Editing a minibinder against Lon protease

The target is the ATP-dependent Lon protease from Verrucomicrobiota.

Target sequence, possibly a single domain: MIVLDECYHFPGCFLPLFIFEDRYRRMLDHALRTDRMFCVGVSDGHDGVLPVVTAGLIRASVKNPDGTSQVMLYGVCRVRITGWEQLTPFRIAQVEPVLTQPAPIKTLRELKAQALELLPPPTDDSCASMMQLRTDLEDMDEPESVCDILAFHFVHNKSALRRLLEECCPRRRYEMLICELEKAQGC

Starting binder sequence: MKEKLEELIKELGEELKEEDLEYIEIPIFEFVLYALQQQFEKNDYSDEEFEKLKKQLKKIFKLFVKIFKSPEAENSFILIEIDKDGKITFYIIR

The predicted pose of the binder on its target:
């Protein structure tokens, strides 16, 4: 696990990371030799880590001549930290799956449509991945995944991101997302 | 030189848009392009070094497109190593 301040990774999302610290280079080498997984934990403001994180899967790694790496981490699912196998040189967490509360699919599809209407228009500098993302989001059958992707890309308030990551009810998560997207339009 | 590199990266990005690639594949290609650009912006290039870079990048991207369109790609992961001379070694690992 790499521990950062106010960096929230969500399921279904790609998080680019620069790995330069020796302990995290060792974490990366360990992950690459085993299951290619690590989490991005968020500091709790004390000596601990927030209890809900996204399990990350390495999809690409570029190792530079100086031994640093750039990593593309894909969010697989939410997990809850239940304990620690190791704290040094890098953290290894014991985790359990976070169960999503059920919600009516029709309600989630309506909330998805509302959220998509609130998105800012694409800029002239939009990269290929962002243009394809907007197309793919409209066609996705799984509205929960769309909520997490929109939160990751379009919500900038850090306390809102924390609440969105921790919320297990997809209806409430969408309502929180829509509230944040409406605030962005009001600027 | 910087302008030539930016033009090449833009050209390769346009080739990605012409391929029928999914949301997952496109971010991986763009990430690799960005990481390579950042590494090579730190170095002075001779004309010979730039042509070698250009050949390597085009070869890597054609290989990415071919692999990620195959049924074998779902669990694939990309490892790239750049040595001190700017030589790029590319691995696809399942």
């Amino acid at each position: 696990m790499i521990v950062l301040d106010e960096c929230y990774h969500f399921p279904g999302c790609f998080l680019p990371l620069f790995i330069f610290e020796d302990r995290y280079r060792r974490m990366l080498d360990h992950a690459l030799r085993t299951d290619r997984m690590f989490c991005v934990g968020v500091s709790d403001g004390h000596d601990g880590v927030l209890p809900v994180v996204t399990a990350g899967l390495i999809r690409a790694s570029v190792k530079n001549p100086d031994g640093t790496s750039q990593v593309m981490l894909y969010g697989v699912c939410r997990v809850r930290i239940t304990g620690w196998e190791q704290l040094t040189p890098f953290r290894i967490a014991q985790v359990e799956p976070v169960l999503t509360q059920p919600a009516p699919i029709k309600t989630l599809r309506e909330l998805k449509a509302q959220a998509l209407e609130l998105l800012p228009p694409p800029t002239d500098d939009s990269c290929a991945s962002m243009m394809q993302l907007r197309t793919d989001l409209e066609d996705m059958d799984e509205p929960e995944s769309v909520c997490d992707i929109l939160a990751f890309h379009f919500v900038h308030n850090k306390s809102a991101l924390r609440r969105l990551l921790e919320e297990c009810c997809p209806r409430r998560r969408y309502e929180m997302l829509i509230c944040e997207l409406e605030k962005a339009q009001g600027c | 030189m910087k302008e030539k590199l930016e033009e090449l990266i833009k050209e390769l990005g346009e080739e990605l848009k012409e391929e029928d690639l999914e949301y997952i594949e496109i971010p991986i290609f763009e990430f690799v392009l960005y990481a390579l650009q950042q590494q090579f912006e730190k170095n002075d290039y001779s004309d010979e070094e730039f042509e070698k870079l250009k050949k390597q990048l085009k070869k890597i991207f054609k290989l990415f497109v071919k692999i990620f369109k195959s049924p074998e790609a779902e669990n694939s992961f990309i490892l790239i190593e750049i040595d001190k001379d700017g030589k790029i070694t590319f691995y696809i690992i399942r």

All structures and effects on binding described here are computed predictions, not measurements.

Is the binder predicted to bind worse after I24→R, E25→H and I26→V than its parent, the best design so far? No, about the same, so the starting design stays. All three edits lie in the binder's second helix. Arginine rests against target F14 as isoleucine did, and H25 adds a hydrogen bond to target R59. The shorter V26 keeps target A128 and S129 but loses Q132, so gains and losses may cancel.

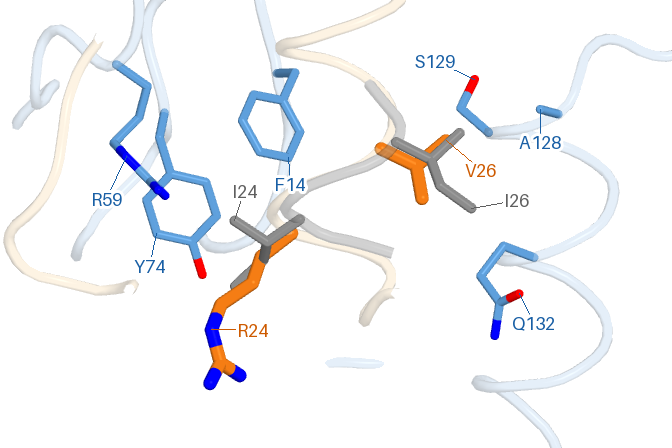
I26→V and I24→R near target F14, A128 and S129, with old side chains gray, new ones orange and target residues blue. Dashes in these pictures mark polar contacts in a single prediction; the text goes by what most predictions agree on, which may be fewer bonds.

Does the variant with L21→Q and I28→K bind more tightly than the parent? No; predicted binding is far weaker, with no reliable placement on the target. Loop residue L21 only grazes target Q132, whereas I28, in the second helix, lies against target F14 and R59. Lysine there would put a positive charge beside an arginine, a plausible cause, though the loop edit may contribute.

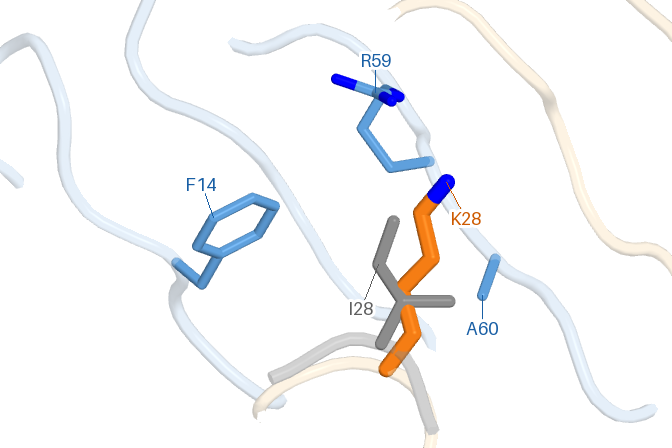
I28→K beside target F14, R59 and A60.

Would Q39→G with F77→Y make a stronger or a weaker candidate? Neither; the prediction is equivalent, and the parent stays. On the binder's first strand, Y77 meets target L32, R36, I58 and R59 just as phenylalanine does, suggesting that this patch accepts a ring with an added hydroxyl. Glycine in the second helix gives up the contact with target P65, at no evident net cost.

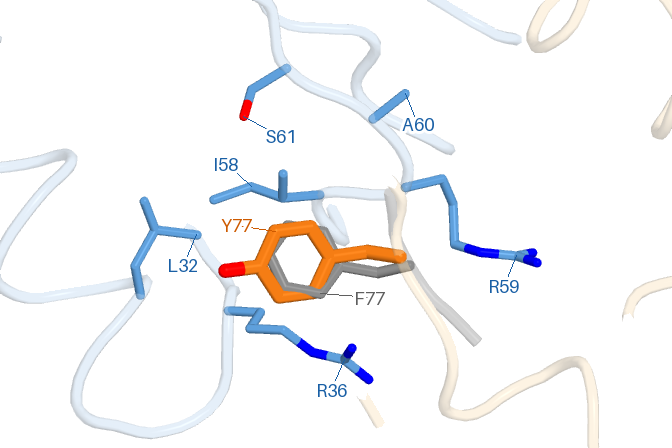
F77→Y among target L32, R36, I58 and R59.

Are L21→Q and I82→Y together affinity-enhancing, affinity-reducing or neutral? Strongly affinity-reducing in the prediction, which finds no dependable bound arrangement. In the parent, strand residue I82 pairs its backbone with target K63 and leans on P65, where a bulky tyrosine may fit poorly. However, both variants carrying the loop edit L21→Q have fared badly, so that leucine may matter despite its slight contact.

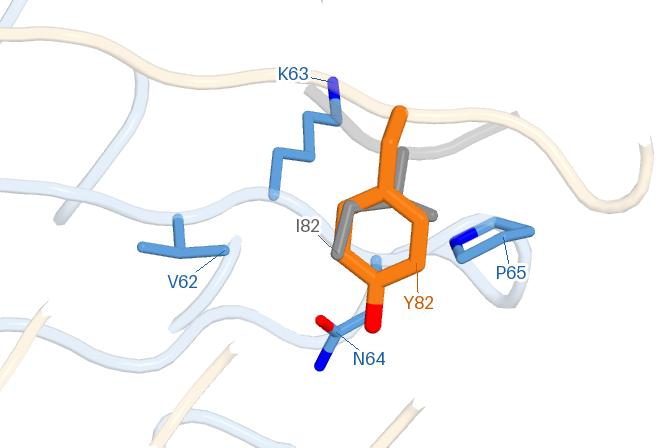
I82→Y beside target K63 and P65.

Is the design a better or a worse binder after F77→E? It is predicted to bind worse, and its position on the target becomes uncertain. This lone edit removes the ring that sits against target L32, I58, R36 and R59. Two arginines might seem to invite a glutamate, but their side chains also offer broad surfaces for packing, and the patch appears to prefer an aromatic ring to an opposite charge.

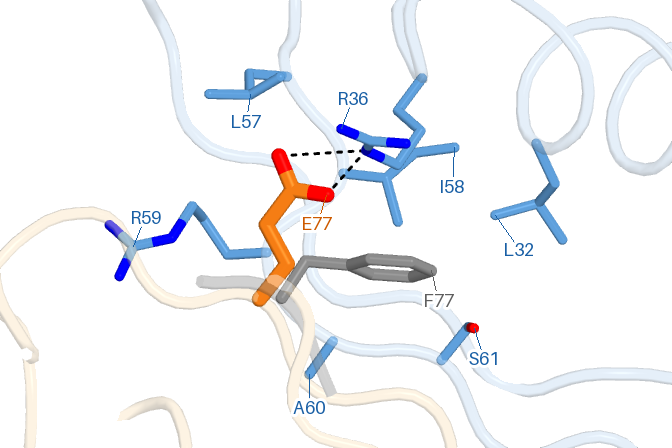
F77→E among target L32, R36, I58 and R59.

With I24→R, N75→K and S76→A, does the binder hold the target more tightly? Yes, modelled binding is tighter, and this becomes the parent. R24 keeps the contact with target F14 and also reaches Y74, lying against it and forming a hydrogen bond. In the loop before the first strand, K75 gains a backbone hydrogen bond to target R36, while A76 preserves the one to R59. Either new link could help, though I24→R brought no net gain with different partners in the first round.

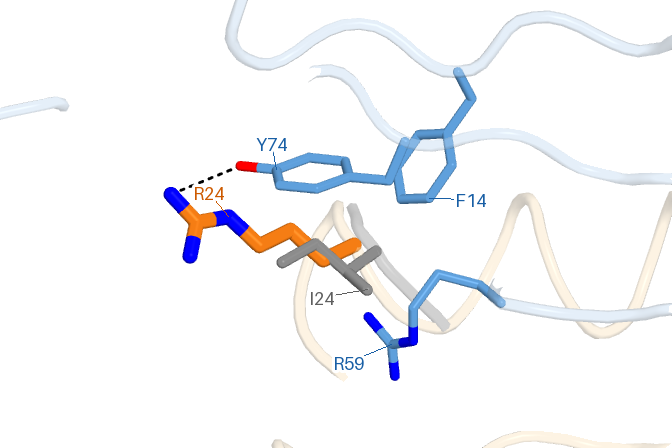
I24→R near target F14, R59 and Y74.

Would E30→L and K75→R strengthen or weaken the candidate? Neither, by prediction, so they are not kept. Helix residue E30 hydrogen-bonds to the backbone and side chain of target S129, which leucine's side chain cannot do. R75 adds a hydrogen bond to the backbone of target D35 and a contact with L57, but sits near the like charge of R36. Binder R24 also trades target F14 and Y74 for a salt bridge with E142. These shifts may offset one another.

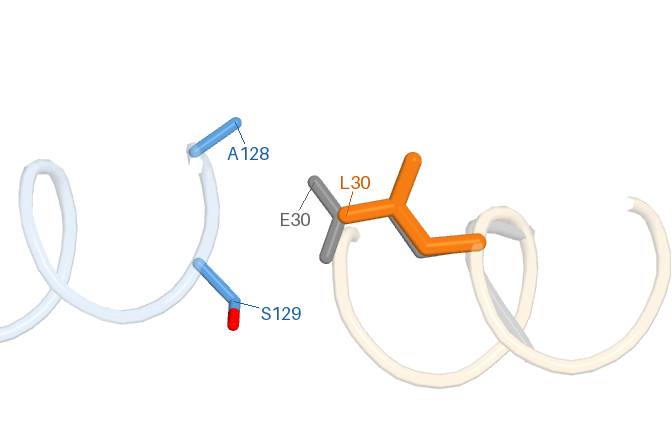
E30→L beside target A128 and S129.

How should Y23→W, A76→E, E81→I and I93→Q be classed as a set? As sharply reducing predicted affinity, with no credible complex emerging. In the parent, helix residue Y23 nestles against target F14, L133 and D136, and loop residue A76 has a backbone hydrogen bond to target R59. Strand residues E81 and I93 hardly reach the target. A larger ring or a newly charged loop could be disruptive, but the four edits cannot be separated.

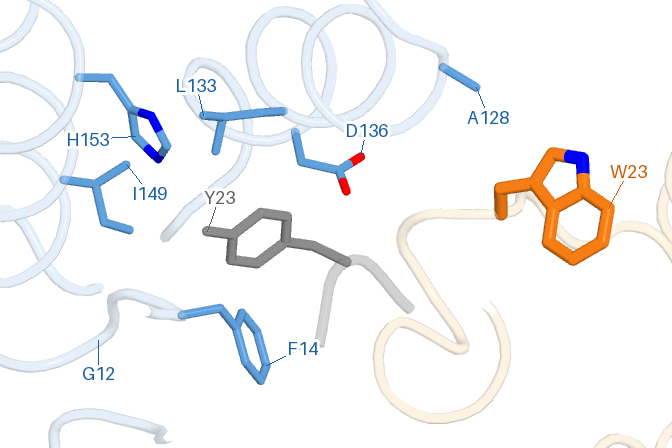
Y23→W laid onto the parent's pose, near target F14, L133 and D136.

Do E30→S and E81→Q leave a worse binder than the parent? Yes, it is expected to bind worse. Serine seems too short to replace glutamate's hydrogen bonds to target S129, and it makes no lasting contact. Q81 skims target K63 much as before, which points toward position 30. Leucine also lost those bonds without a net penalty, but there the accompanying K75→R may have compensated.

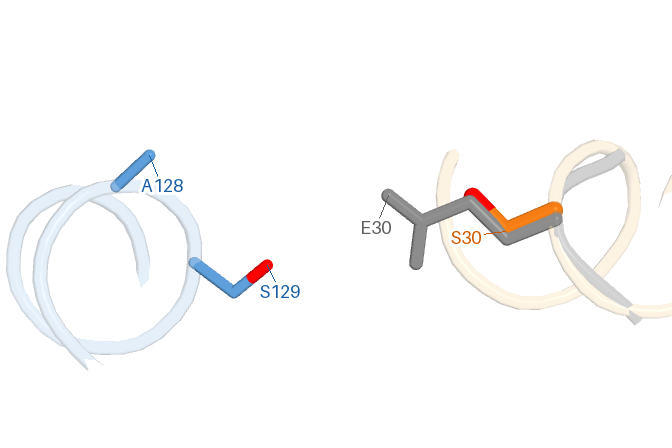
E30→S beside target A128 and S129.

Does binding tighten with I28→E, F31→L and E81→W? No; computed binding is much weaker, and the binder has no well-defined place on the target. The parent's F31 extends from the second helix into a largely nonpolar patch of target P16, A60, Q70, V71 and M72. Leucine may underfill it, while glutamate at 28 would bring charge against target F14. Both charged replacements of I28 have accompanied large losses, but neither is tested alone, and the bulky W81 could also contribute.

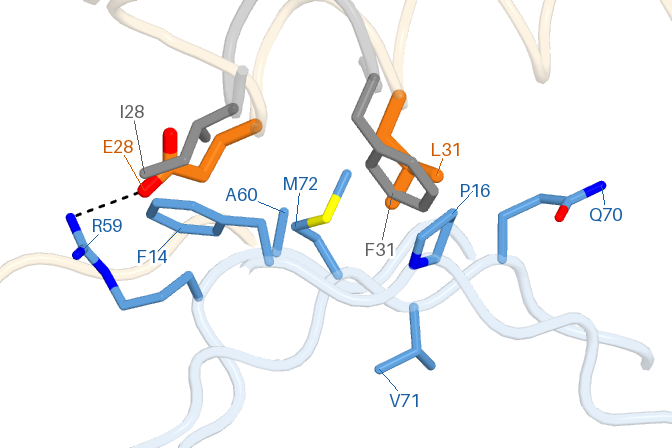
F31→L and I28→E near target F14, P16, R59 and M72.

Would P27→E give a stronger or a weaker candidate? Stronger, the prediction suggests, and the edit is carried forward. Proline touches target F14 and S129, whereas glutamate here keeps only S129. Nearby, binder Y23 gains contact with target S129, and binder R24 moves its hydrogen bond from target Y74 to the backbone of G12. Proline lacks the backbone hydrogen that helices use for bonding, so replacing it may let the second helix settle better. The benefit need not come from the charge.

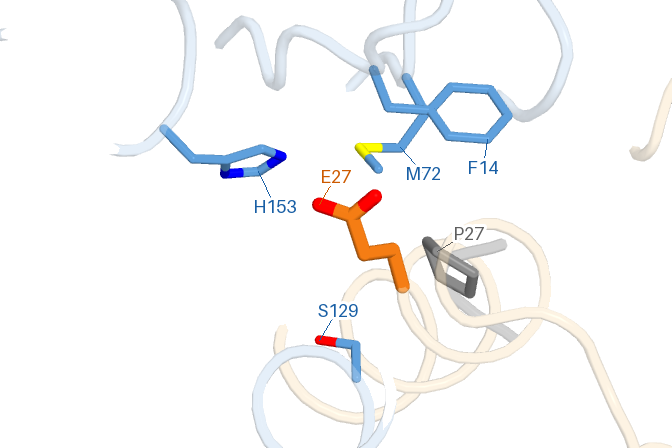
P27→E near target F14, M72, S129 and H153.

Is the pairing of E25→H and I80→V enhancing, reducing or neutral for affinity? Enhancing, as modelled, and both edits enter the parent. Helix residue H25 brushes target R59, where glutamate had no regular contact, and binder I28 regains its contact with that arginine. On the strand, V80 retains the backbone hydrogen bonds to target S61 and K63 and still rests on V62. Valine suits strands well, but these small changes do not clearly explain the gain.

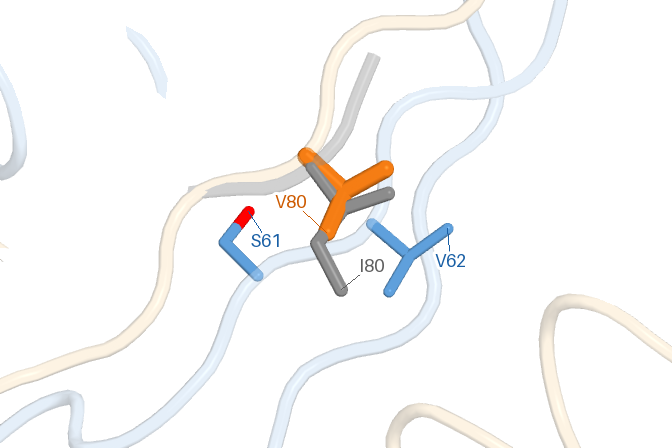
I80→V beside target S61 and V62.

How does the binder compare with its parent after I67→V, A73→S and L79→N? It is predicted to bind worse. Position 67, in the third helix, has no steady hold on the target with either residue. Loop residue S73 keeps the backbone hydrogen bond to target R59, and strand residue N79 loses only a glancing touch on target L32. The contacts offer little explanation; the cost may lie in the binder's own packing or loop shape.

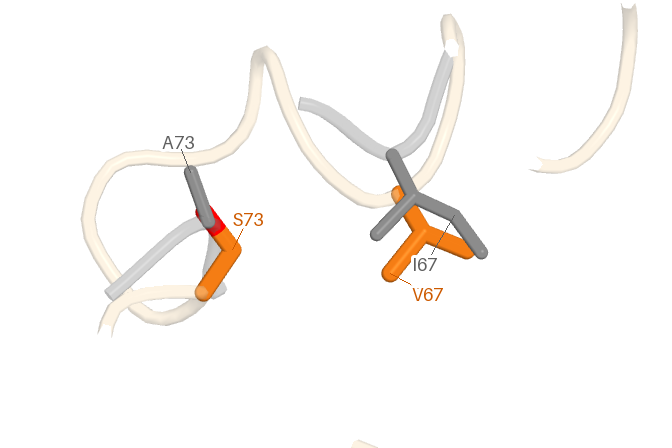
A73→S and I67→V, with no target residue close enough to be drawn.

Does the variant with E22→Q, F77→W, E81→R and Y91→E bind more tightly? Yes, according to the prediction, and it becomes the parent. W77 lays a broader ring against target L32, R36 and R59. Q22 in a loop and R81 on the first strand make only light contact, and E91 on the second strand makes none that lasts. Elsewhere, binder Y23 gains target S129 and I149, while binder K75 loses its bond to target R36. Tryptophan is an appealing explanation, but this round does not isolate it.

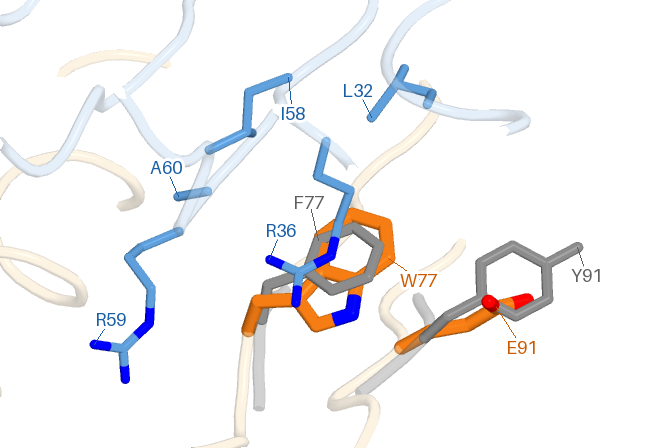
F77→W and Y91→E, with target L32, R36 and R59.

Would A73→S, W77→F and I82→L yield a stronger or a weaker candidate? Far weaker, in the model. S73 keeps its backbone bond to target R59, L82 still pairs with target K63 and touches P65, and F77 actually reaches more of the target than tryptophan, adding I58, A60 and S61. More contacts evidently need not mean better predicted binding. The cause is unresolved, although A73→S has now appeared in two weakened variants.

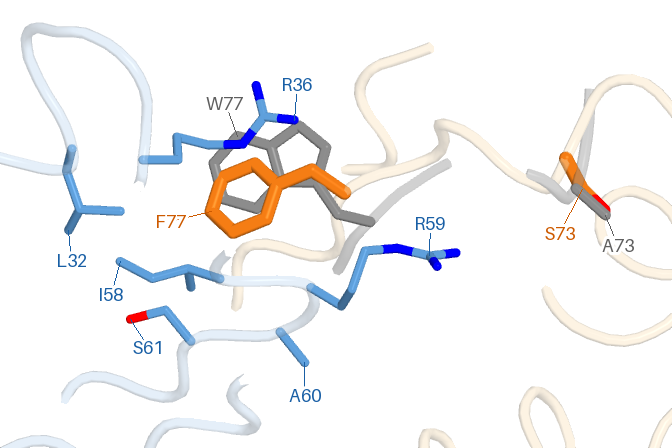
W77→F and A73→S, with target L32, R36, I58 and R59.

Does Y23→S count as affinity-enhancing, affinity-reducing or neutral? Neutral in the prediction, so the parent keeps tyrosine. Its ring lies along target S129, Q132, L133, D136 and I149, whereas serine offers only a hydrogen bond to D136. Binder I26 also loses target A128 and S129, while binder K75 recovers its backbone bond to target R36. The ring seems to contribute less than its broad contact suggests.

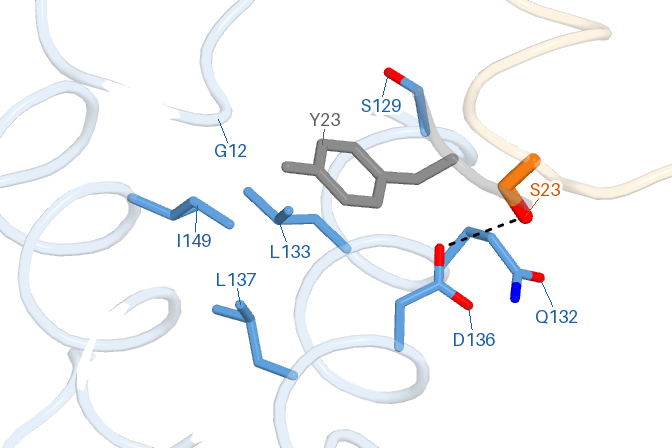
Y23→S near target S129, L133, D136 and I149.

Is this a poorer binder after A73→T? Yes, its computed binding is worse. The backbone hydrogen bond to target R59 survives, so the contacts do not account for the decline. Threonine's branched side chain may crowd the binder's loop or favor another shape. Because this edit stands alone, it adds to the suspicion that serine at 73 contributed to the earlier losses.

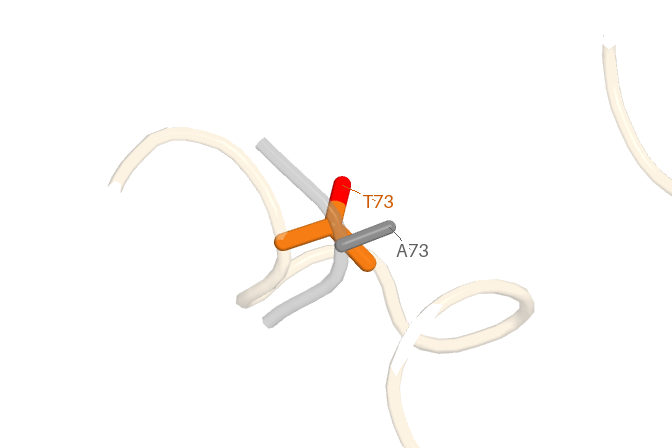
A73→T, with no target residue near enough to show.

Does L79→N alone make the binder bind more tightly? No, predicted binding is essentially unchanged, and leucine stays. Either residue only grazes target S61 from the first strand, which may explain the tolerance for a polar side chain. The earlier decline when this edit came with I67→V and A73→S therefore more likely arose from one or both of those.

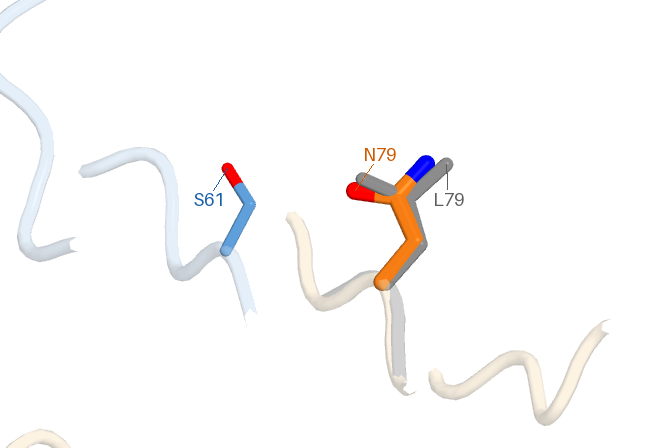
L79→N beside target S61.

The best design overall comes from round fourteen and is predicted to bind far better than the start. It carries E22→Q, I24→R, E25→H, P27→E, N75→K, S76→A, F77→W, I80→V, E81→R and Y91→E.

Final binder sequence: MKEKLEELIKELGEELKEEDLQYRHIEIFEFVLYALQQQFEKNDYSDEEFEKLKKQLKKIFKLFVKIFKSPEAEKAWILVRIDKDGKITFEIIR

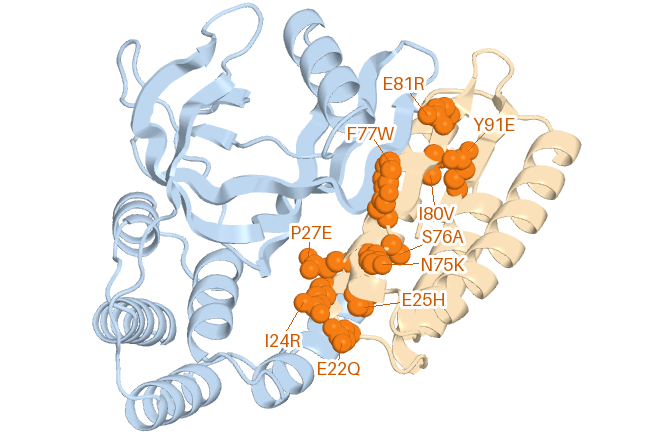
The final complex, with the target pale blue, the binder pale orange and side chains that differ from the start as orange spheres.

What does this target want from a binder? The predictions favor a strand and a helix working together. Binder I78, V80 and I82 pair their backbones with target R59, S61 and K63, and the best design has branched nonpolar side chains at all three. Beside them, position 77 favors an aromatic ring against target L32, R36 and R59, with tryptophan in the best combination. The preceding loop does best with a small alanine at 73.

On the helix, the predictions favor nonpolar I28 against target F14 and R59, and aromatic F31 in the patch around target P16 and M72, though that evidence comes from combined edits. Binder E30 supplies hydrogen bonds to target A128 and S129, R24 rests on target F14, and glutamate is preferred to proline at 27. Positions 23 and 79 tolerate the small polar residues tried.

The clearest things to avoid in the binder are glutamate at 77 and threonine at 73, each of which lowers predicted binding alone. Charge at 28, glutamine at 21, serine at 30 or 73, leucine at 31, and tyrosine or leucine at 82 are also suspect, having appeared only in combinations that the predictions disfavor.